The target was cytochrome c6 from Methylotuvimicrobium.

Target sequence: MSKSLKIALFSALSLTAVGVAQANDVFNKNCVACHAGGKNVMNPDKTLSSESLEKNGVNSLDAIKKLVSEGKSPMPGFASTLSKEEIESVSAYVLEQAKKGW

Starting minibinder sequence: SRNAADLAKLLELLGQLKEIEPGDPQLGAIIGFLKEKEAEAKSEAELRDVVDRAVELIKQYLEANADNEKFAGVKKEFAKVAAEVAQ

Folding the sequences together gives this model.
Amino acid sequence: MSKSLKIALFSALSLTAVGVAQANDVFNKNCVACHAGGKNVMNPDKTLSSESLEKNGVNSLDAIKKLVSEGKSPMPGFASTLSKEEIESVSAYVLEQAKKGW
Amino acid sequence: SRNAADLAKLLELLGQLKEIEPGDPQLGAIIGFLKEKEAEAKSEAELRDVVDRAVELIKQYLEANADNEKFAGVKKEFAKVAAEVAQ
Repeated sequence: MSKSLKIALFSALSLTAVGVAQANDVFNKNCVACHAGGKNVMNPDKTLSSESLEKNGVNSLDAIKKLVSEGKSPMPGFASTLSKEEIESVSAYVLEQAKKGW
Repeated sequence: SRNAADLAKLLELLGQLKEIEPGDPQLGAIIGFLKEKEAEAKSEAELRDVVDRAVELIKQYLEANADNEKFAGVKKEFAKVAAEVAQ
């Protein structure tokens, strides 16, 4: 009884602790220099907040993937250095973090 | 001016980083941005803003690349320049 329940709860807690794996290595290596905390050092008025993403028309997964792939000066494009999977992963991360308020 | 001299030092450090990692698109973008903003600056206050942004961009780039041992010399020199700029 208690051992089986503890194993099940520990497994569920391990899955929720793996939710910390939503920290994104692609973002940390490639984006955080300019976008730490969802900010924008190069253009402080165009942050990664939900409000800013909506205001600037980049509040969808496809819009962010296109922006990360192609860039928009001064932001570089990453299509040549990141895989499609990495671009999708970091784009989804940005949307999720914006939803949480960074 | 003092702000122009500070920015020149910071751009030199970025150039050294780019020589070490020429394939990193972030470094070219940072350098290009700072040079564009330097050319657009119409006052010492605007030029000081460019200096402050350069410090922040280099600091965050070096923190994101803390494990790159090839940056150790630039990181040491940046600490000196950033302290001078903050005065």

All structures and binding outcomes described here were computed, and none was measured.

## Trial 1: positions 20 and 60

Binder Ile20 was changed to Leu, and Gln60 to Asn. Ile20, in helix 1, had no lasting target contact, while Gln60, in helix 3, lay against target Ala33 and hydrogen-bonded to its backbone.

In the prediction, the pair seemed to help binding greatly, and this design became the template for further edits. Leu20 remained off the interface, and Asn60 kept both interactions. The shorter amide may have made the hydrogen bond with less freedom to lose, but either edit could have been responsible.

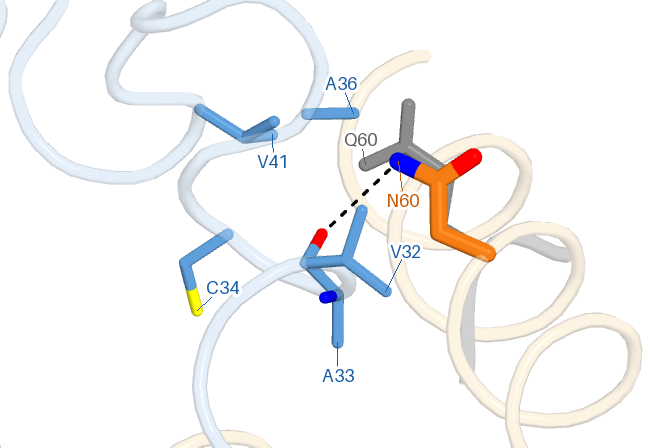
Gln60 to Asn, with the old side chain gray, the new one orange, and target Val32, Ala33, Cys34, Ala36 and Val41 blue. Only one of the repeated predictions is pictured each time, with dashes for its possible hydrogen bonds; some don't hold up in repeat predictions, and the text doesn't count them.

## Trial 2: position 83

Binder Ala83, in helix 4 and clear of the target, was changed to Glu.

Against the template, the edit likely tied on predicted binding, and it was not kept. Glu83 also found no partner, so its charge presumably had little to act on.

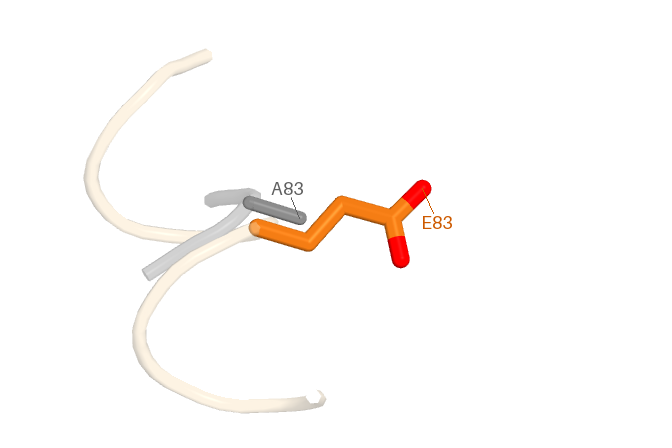
Ala83 to Glu, with no target residue near enough to draw.

## Trial 3: position 29

Binder Ala29, which rested against target Pro76 from helix 2, was changed to Pro.

Predicted binding was diminished, and the template stood. Pro29 still met Pro76, but proline lacks a backbone NH and may have distorted this contact-bearing helix.

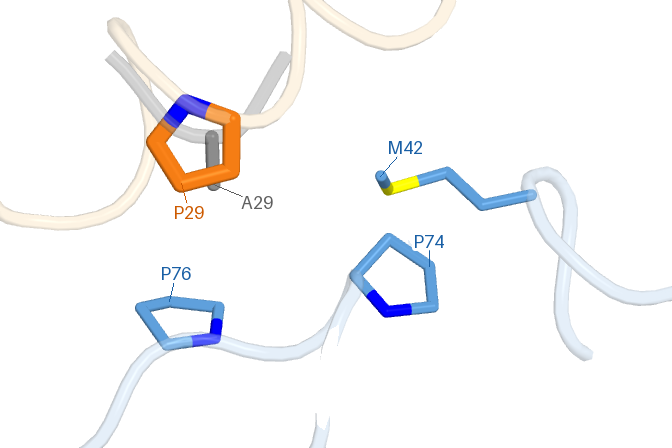
Ala29 to Pro, near target Met42, Pro74 and Pro76.

## Trial 4: positions 53 and 60

Binder Arg53 was changed to His, and Asn60 to Leu, both in helix 3. Arg53 had hydrogen-bonded to the backbone of target Val41 and Met42 and touched Pro44. Asn60 had bonded to the backbone of target Ala33.

According to the structural model, the pair decreased binding sharply, and it was dropped. The binder could not be placed reliably. Histidine lacks arginine's reach and leucine's side chain cannot hydrogen-bond, so either anchor, or both, may have failed.

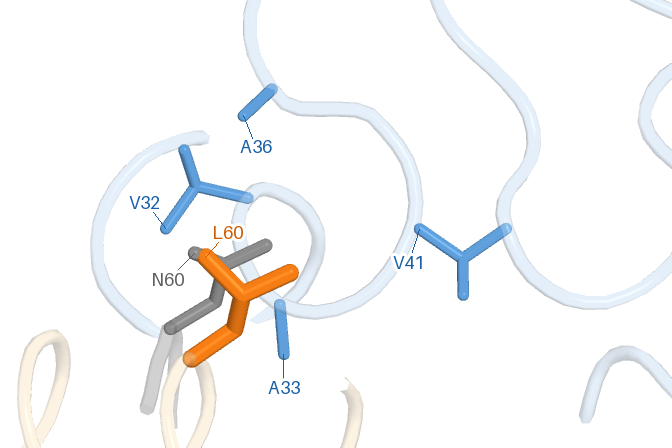
Asn60 to Leu, near target Val32, Ala33, Ala36 and Val41.

## Trial 5: positions 61 and 65

In binder helix 3, Tyr61 was changed to Ala, and Asn65 to Gln. Tyr61 had leaned on target Ala33, and Asn65 had grazed target Lys29.

With these edits, the modelled complex was weaker, and neither was retained. Ala61 only brushed Ala33, and Gln65 stayed marginal. Binder Gln26 left target Phe78 and gained contact with Ala33, including a backbone hydrogen bond. Removing the aromatic ring plausibly loosened the packing, although that edit was not isolated.

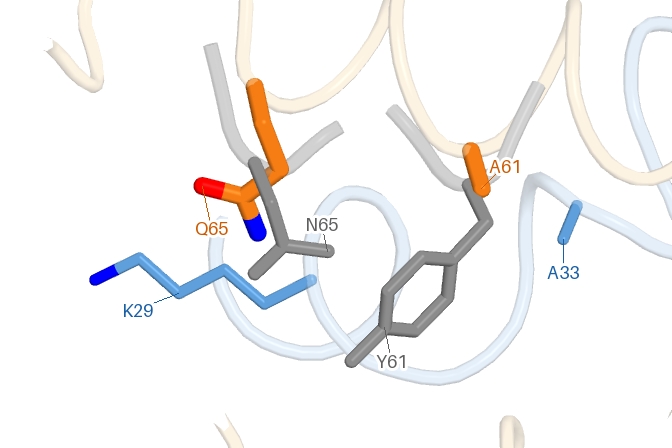
Tyr61 to Ala and Asn65 to Gln, near target Lys29 and Ala33.

## Trial 6: position 60

Binder Asn60, hydrogen-bonded to the backbone of target Ala33, was changed to Trp.

The edit seemed to hurt predicted binding severely and was discarded. No dependable binding arrangement emerged. The indole was probably too bulky for a site that had accommodated amides.

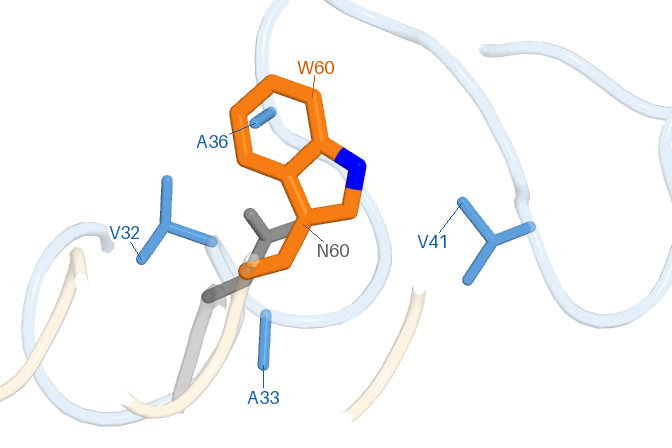
Asn60 to Trp, near target Val32, Ala33, Ala36 and Val41.

## Trial 7: positions 53 and 64

Binder Arg53 was changed to Asn, and Ala64 to Ile. Arg53 had engaged target Val41, Met42 and Pro44, while Ala64, farther along helix 3, had skimmed target Asn28, Lys29 and Val32.

The pair likely lost to the template by a wide margin in computed binding, and it was set aside. The binder's placement was uncertain. Asparagine may have been too short to replace arginine, or isoleucine too large to replace alanine.

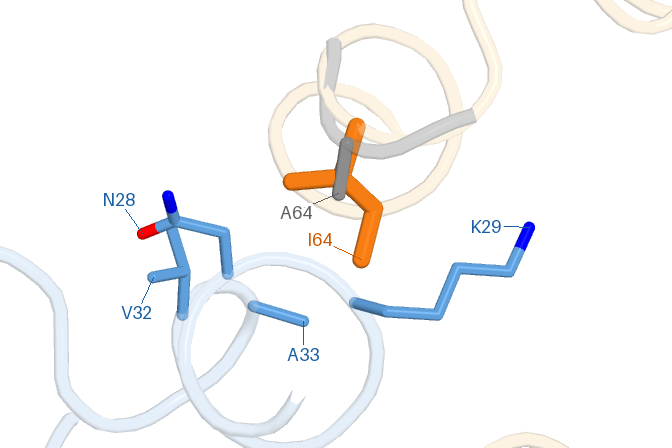
Ala64 to Ile, near target Asn28, Lys29, Val32 and Ala33.

## Trial 8: position 33

Binder Phe33, in helix 2, was changed to Leu. Its ring had lain against target Met42 and Pro74.

Modelled binding was diminished, so Phe33 stayed. Leu33 reached the same residues, but the binder shifted. Its Pro25 lost target Pro76, Phe78 and Thr81, while its Gln26 gained hydrogen bonds to the backbone of target Asn28, Val32 and Ala33. The broad ring had probably set the position of helix 2, and the new bonds did not appear to compensate.

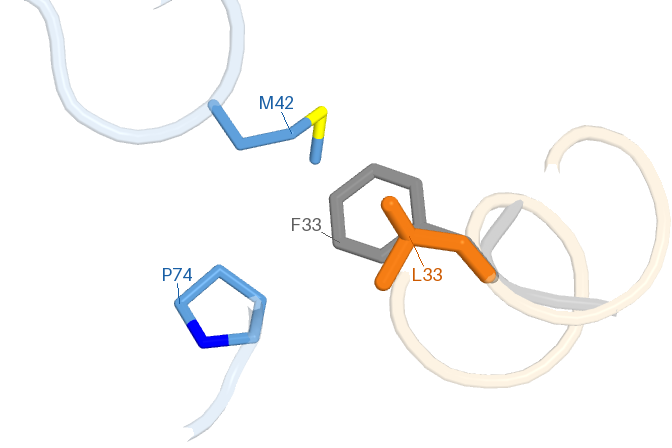
Phe33 to Leu, near target Met42 and Pro74, with the old binder laid onto the new pose.

## Trial 9: positions 25 and 53

Binder Pro25 was changed to Gly, and Arg53 to Ile. Pro25, in helix 2, had nestled against target Pro76, Phe78 and Thr81, and Arg53 had bonded to the backbone of target Val41 and Met42.

According to the model, the edits decreased binding greatly, and the template was unchanged. Gly25 held no stable contact, Ile53 scarcely reached Val41, and binder Gln26 lost target Phe78. Both a nonpolar patch and a polar anchor were gone, and their costs could not be separated.

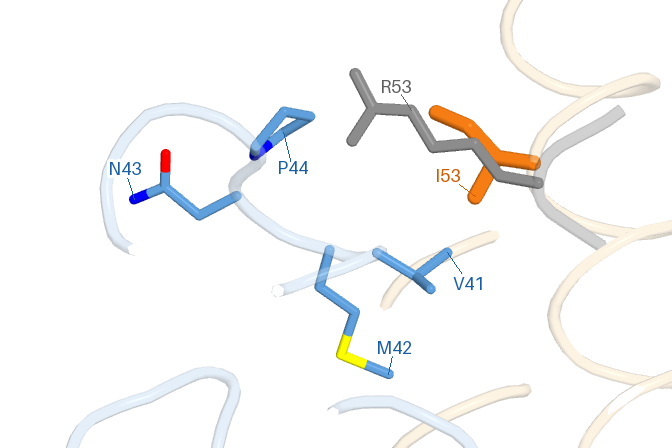
Arg53 to Ile, near target Val41, Met42, Asn43 and Pro44.

## Trial 10: position 64

Binder Ala64, in glancing contact with target Asn28, Lys29 and Val32, was changed to Ile, this time alone.

The predicted complex was much weaker, and the edit was rejected. Ile64 pressed on those same residues, but binder Tyr61 lost target Ala33, suggesting that the branched side chain propped helix 3 away. This edit alone could therefore have accounted for trial 7.

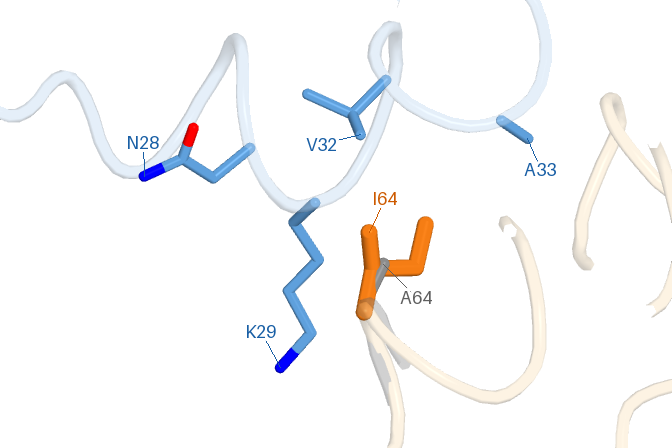
Ala64 to Ile alone, near target Asn28, Lys29, Val32 and Ala33.

## Trial 11: position 60

Binder Asn60, which touched target Ala33 and bonded to its backbone, was changed to Met.

The edit seemed to hurt computed binding badly and was not adopted. Met60 touched Ala33 without the hydrogen bond, while binder Leu57 lost target Cys34 and binder Tyr61 lost Ala33. Together with the Leu and Trp variants, this suggested that the site needed a compact polar group.

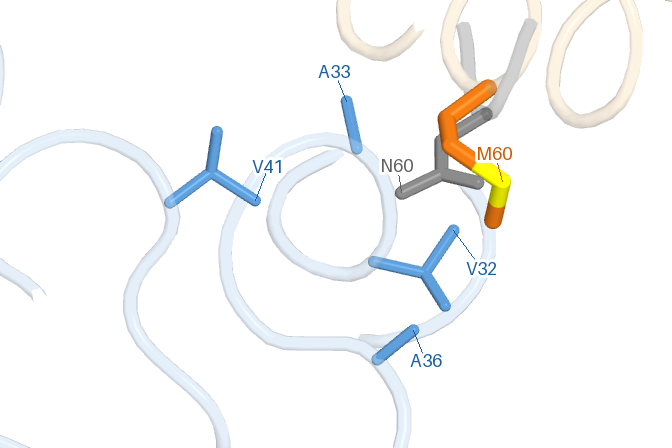
Asn60 to Met, near target Val32, Ala33, Ala36 and Val41.

## Trial 12: positions 33 and 67

Binder Phe33 was changed to Lys, and Asp67 to Glu. Phe33 had covered target Met42 and Pro74, and Asp67, in a loop, had just reached target Lys29.

Against the template, the pair likely lost heavily on predicted binding, and it went no further. Lys33 still met both partners, while Glu67 had none. A charge on this nonpolar patch was a plausible cause, though Glu67 may have contributed.

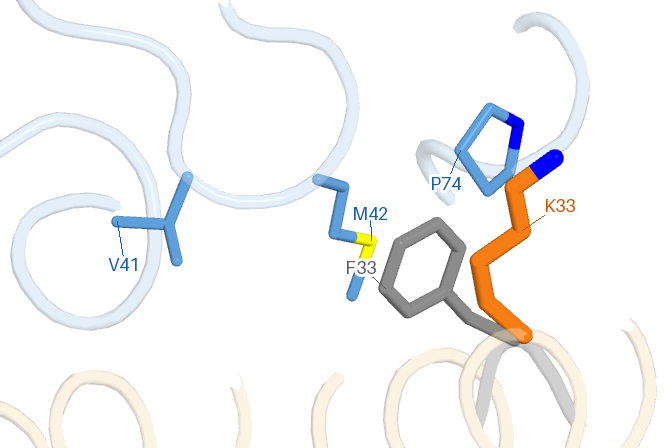
Phe33 to Lys, near target Val41, Met42 and Pro74.

## Trial 13: position 33

Binder Phe33, seated against target Met42 and Pro74, was changed to Pro.

Computed binding was diminished, and the template remained. Pro33 kept both contacts, but binder Pro25 lost target Pro76 and Phe78. Binder Gln26 also left Phe78 and bonded to the backbone of target Cys31, Val32 and Ala33. As with leucine, losing the ring apparently reseated helix 2, which proline may also have bent.

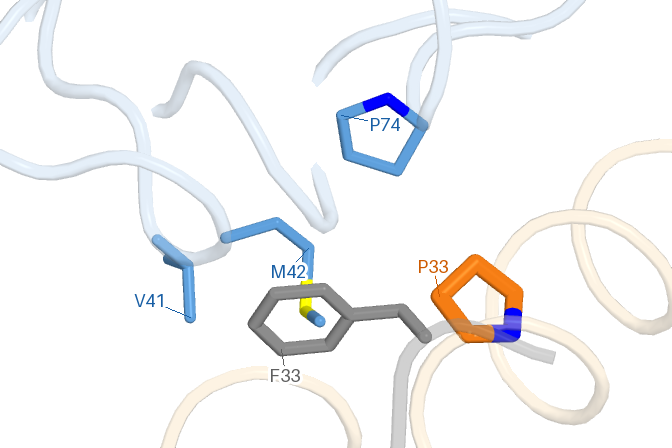
Phe33 to Pro, near target Val41, Met42 and Pro74.

## Trial 14: positions 23 and 29

Binder Gly23 was changed to Ala, and Ala29 to Phe. Gly23, in a loop, had brushed target Thr81, and Ala29 had touched target Pro76.

According to the model, the pair decreased binding greatly, and it was abandoned. Phe29 still met Pro76, but Ala23 had no steady contact, and binder Pro25 lost target Pro76, Phe78 and Thr81. The large ring may have wedged the surfaces apart, or losing glycine may have strained the loop.

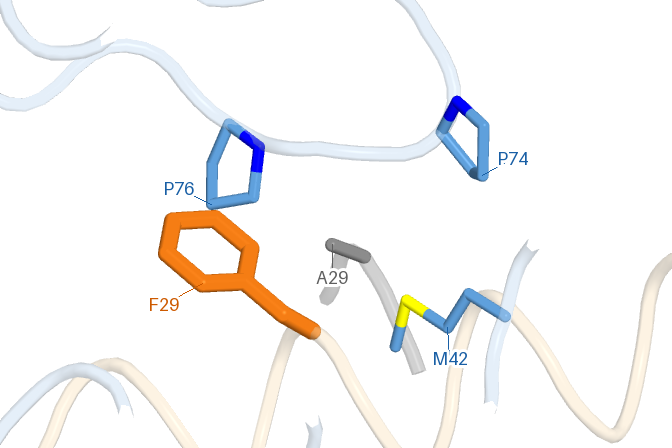
Ala29 to Phe, near target Met42, Pro74 and Pro76.

## Trial 15: position 6

Binder Asp6, in helix 1 and without a lasting target contact, was changed to Phe.

The modelled complex was tighter, and this design became the template. Phe6 did not engage the target either, so the contacts did not explain the gain.

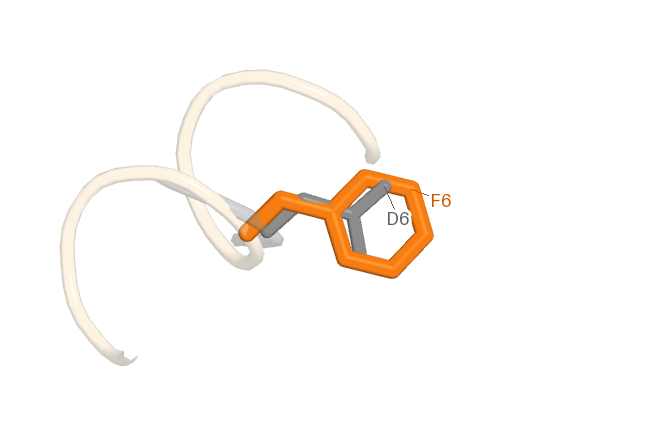
Asp6 to Phe, with no target residue near enough to draw.

## Trial 16: position 27

Binder Leu27, in helix 2 but without steady target contact, was changed to Phe.

The edit seemed to help predicted binding and was carried forward. Phe27 stayed off the target, yet binder Arg53, Asn60 and Ala64 gained contact with target Val41, Ala36 and Asn28, respectively. Binder Gln26 lost target Phe78, and binder Tyr61 lost target Ala33. The larger side chain may have adjusted the binder's own packing and so reseated helix 3.

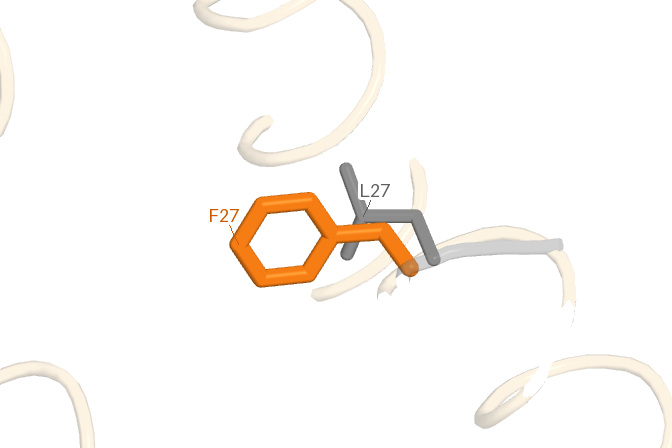
Leu27 to Phe, with no target residue near enough to draw.

## The resulting design

The best design combined Asp6 to Phe, Ile20 to Leu, Leu27 to Phe and Gln60 to Asn. It was predicted to bind far better than the starting design, with a confidently modelled interface.

Final sequence: SRNAAFLAKLLELLGQLKELEPGDPQFGAIIGFLKEKEAEAKSEAELRDVVDRAVELIKNYLEANADNEKFAGVKKEFAKVAAEVAQ

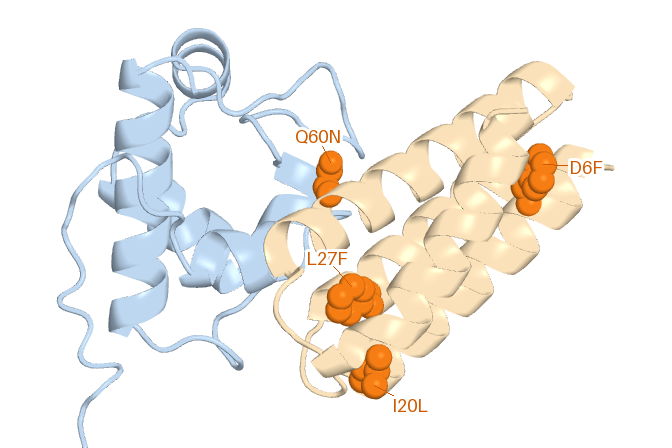
The final complex, with the target pale blue, the binder pale orange, and side chains that differ from the start as orange spheres.

On binder helix 2, the predictions favored nonpolar side chains: Pro25 against target Pro76, Phe78 and Thr81, a small Ala29 against Pro76, and an aromatic Phe33 across Met42 and Pro74. Binder Ile30 also touched Met42, and Gln26 bonded to the backbone of target Lys29, though neither was varied.

On helix 3, they favored hydrogen bonds to the target backbone, from a short amide at position 60 to Ala33 and from the long Arg53 to Val41 and Met42. Arg53, like Pro25, was only replaced alongside other edits, so its importance was less certain. Binder Leu57 covered target Ala33, Cys34 and Val41, and a small Ala64 fitted beside Asn28 and Val32. In the final model, binder Glu56 also formed a salt bridge with target Lys39, and binder Asn65 bonded to the backbone of Asn28.

The predictions favored Phe at positions 6 and 27, away from the target. They disfavored proline at 29 or 33, loss of the aromatic ring at 33, large nonpolar side chains at 60, and added bulk at 64.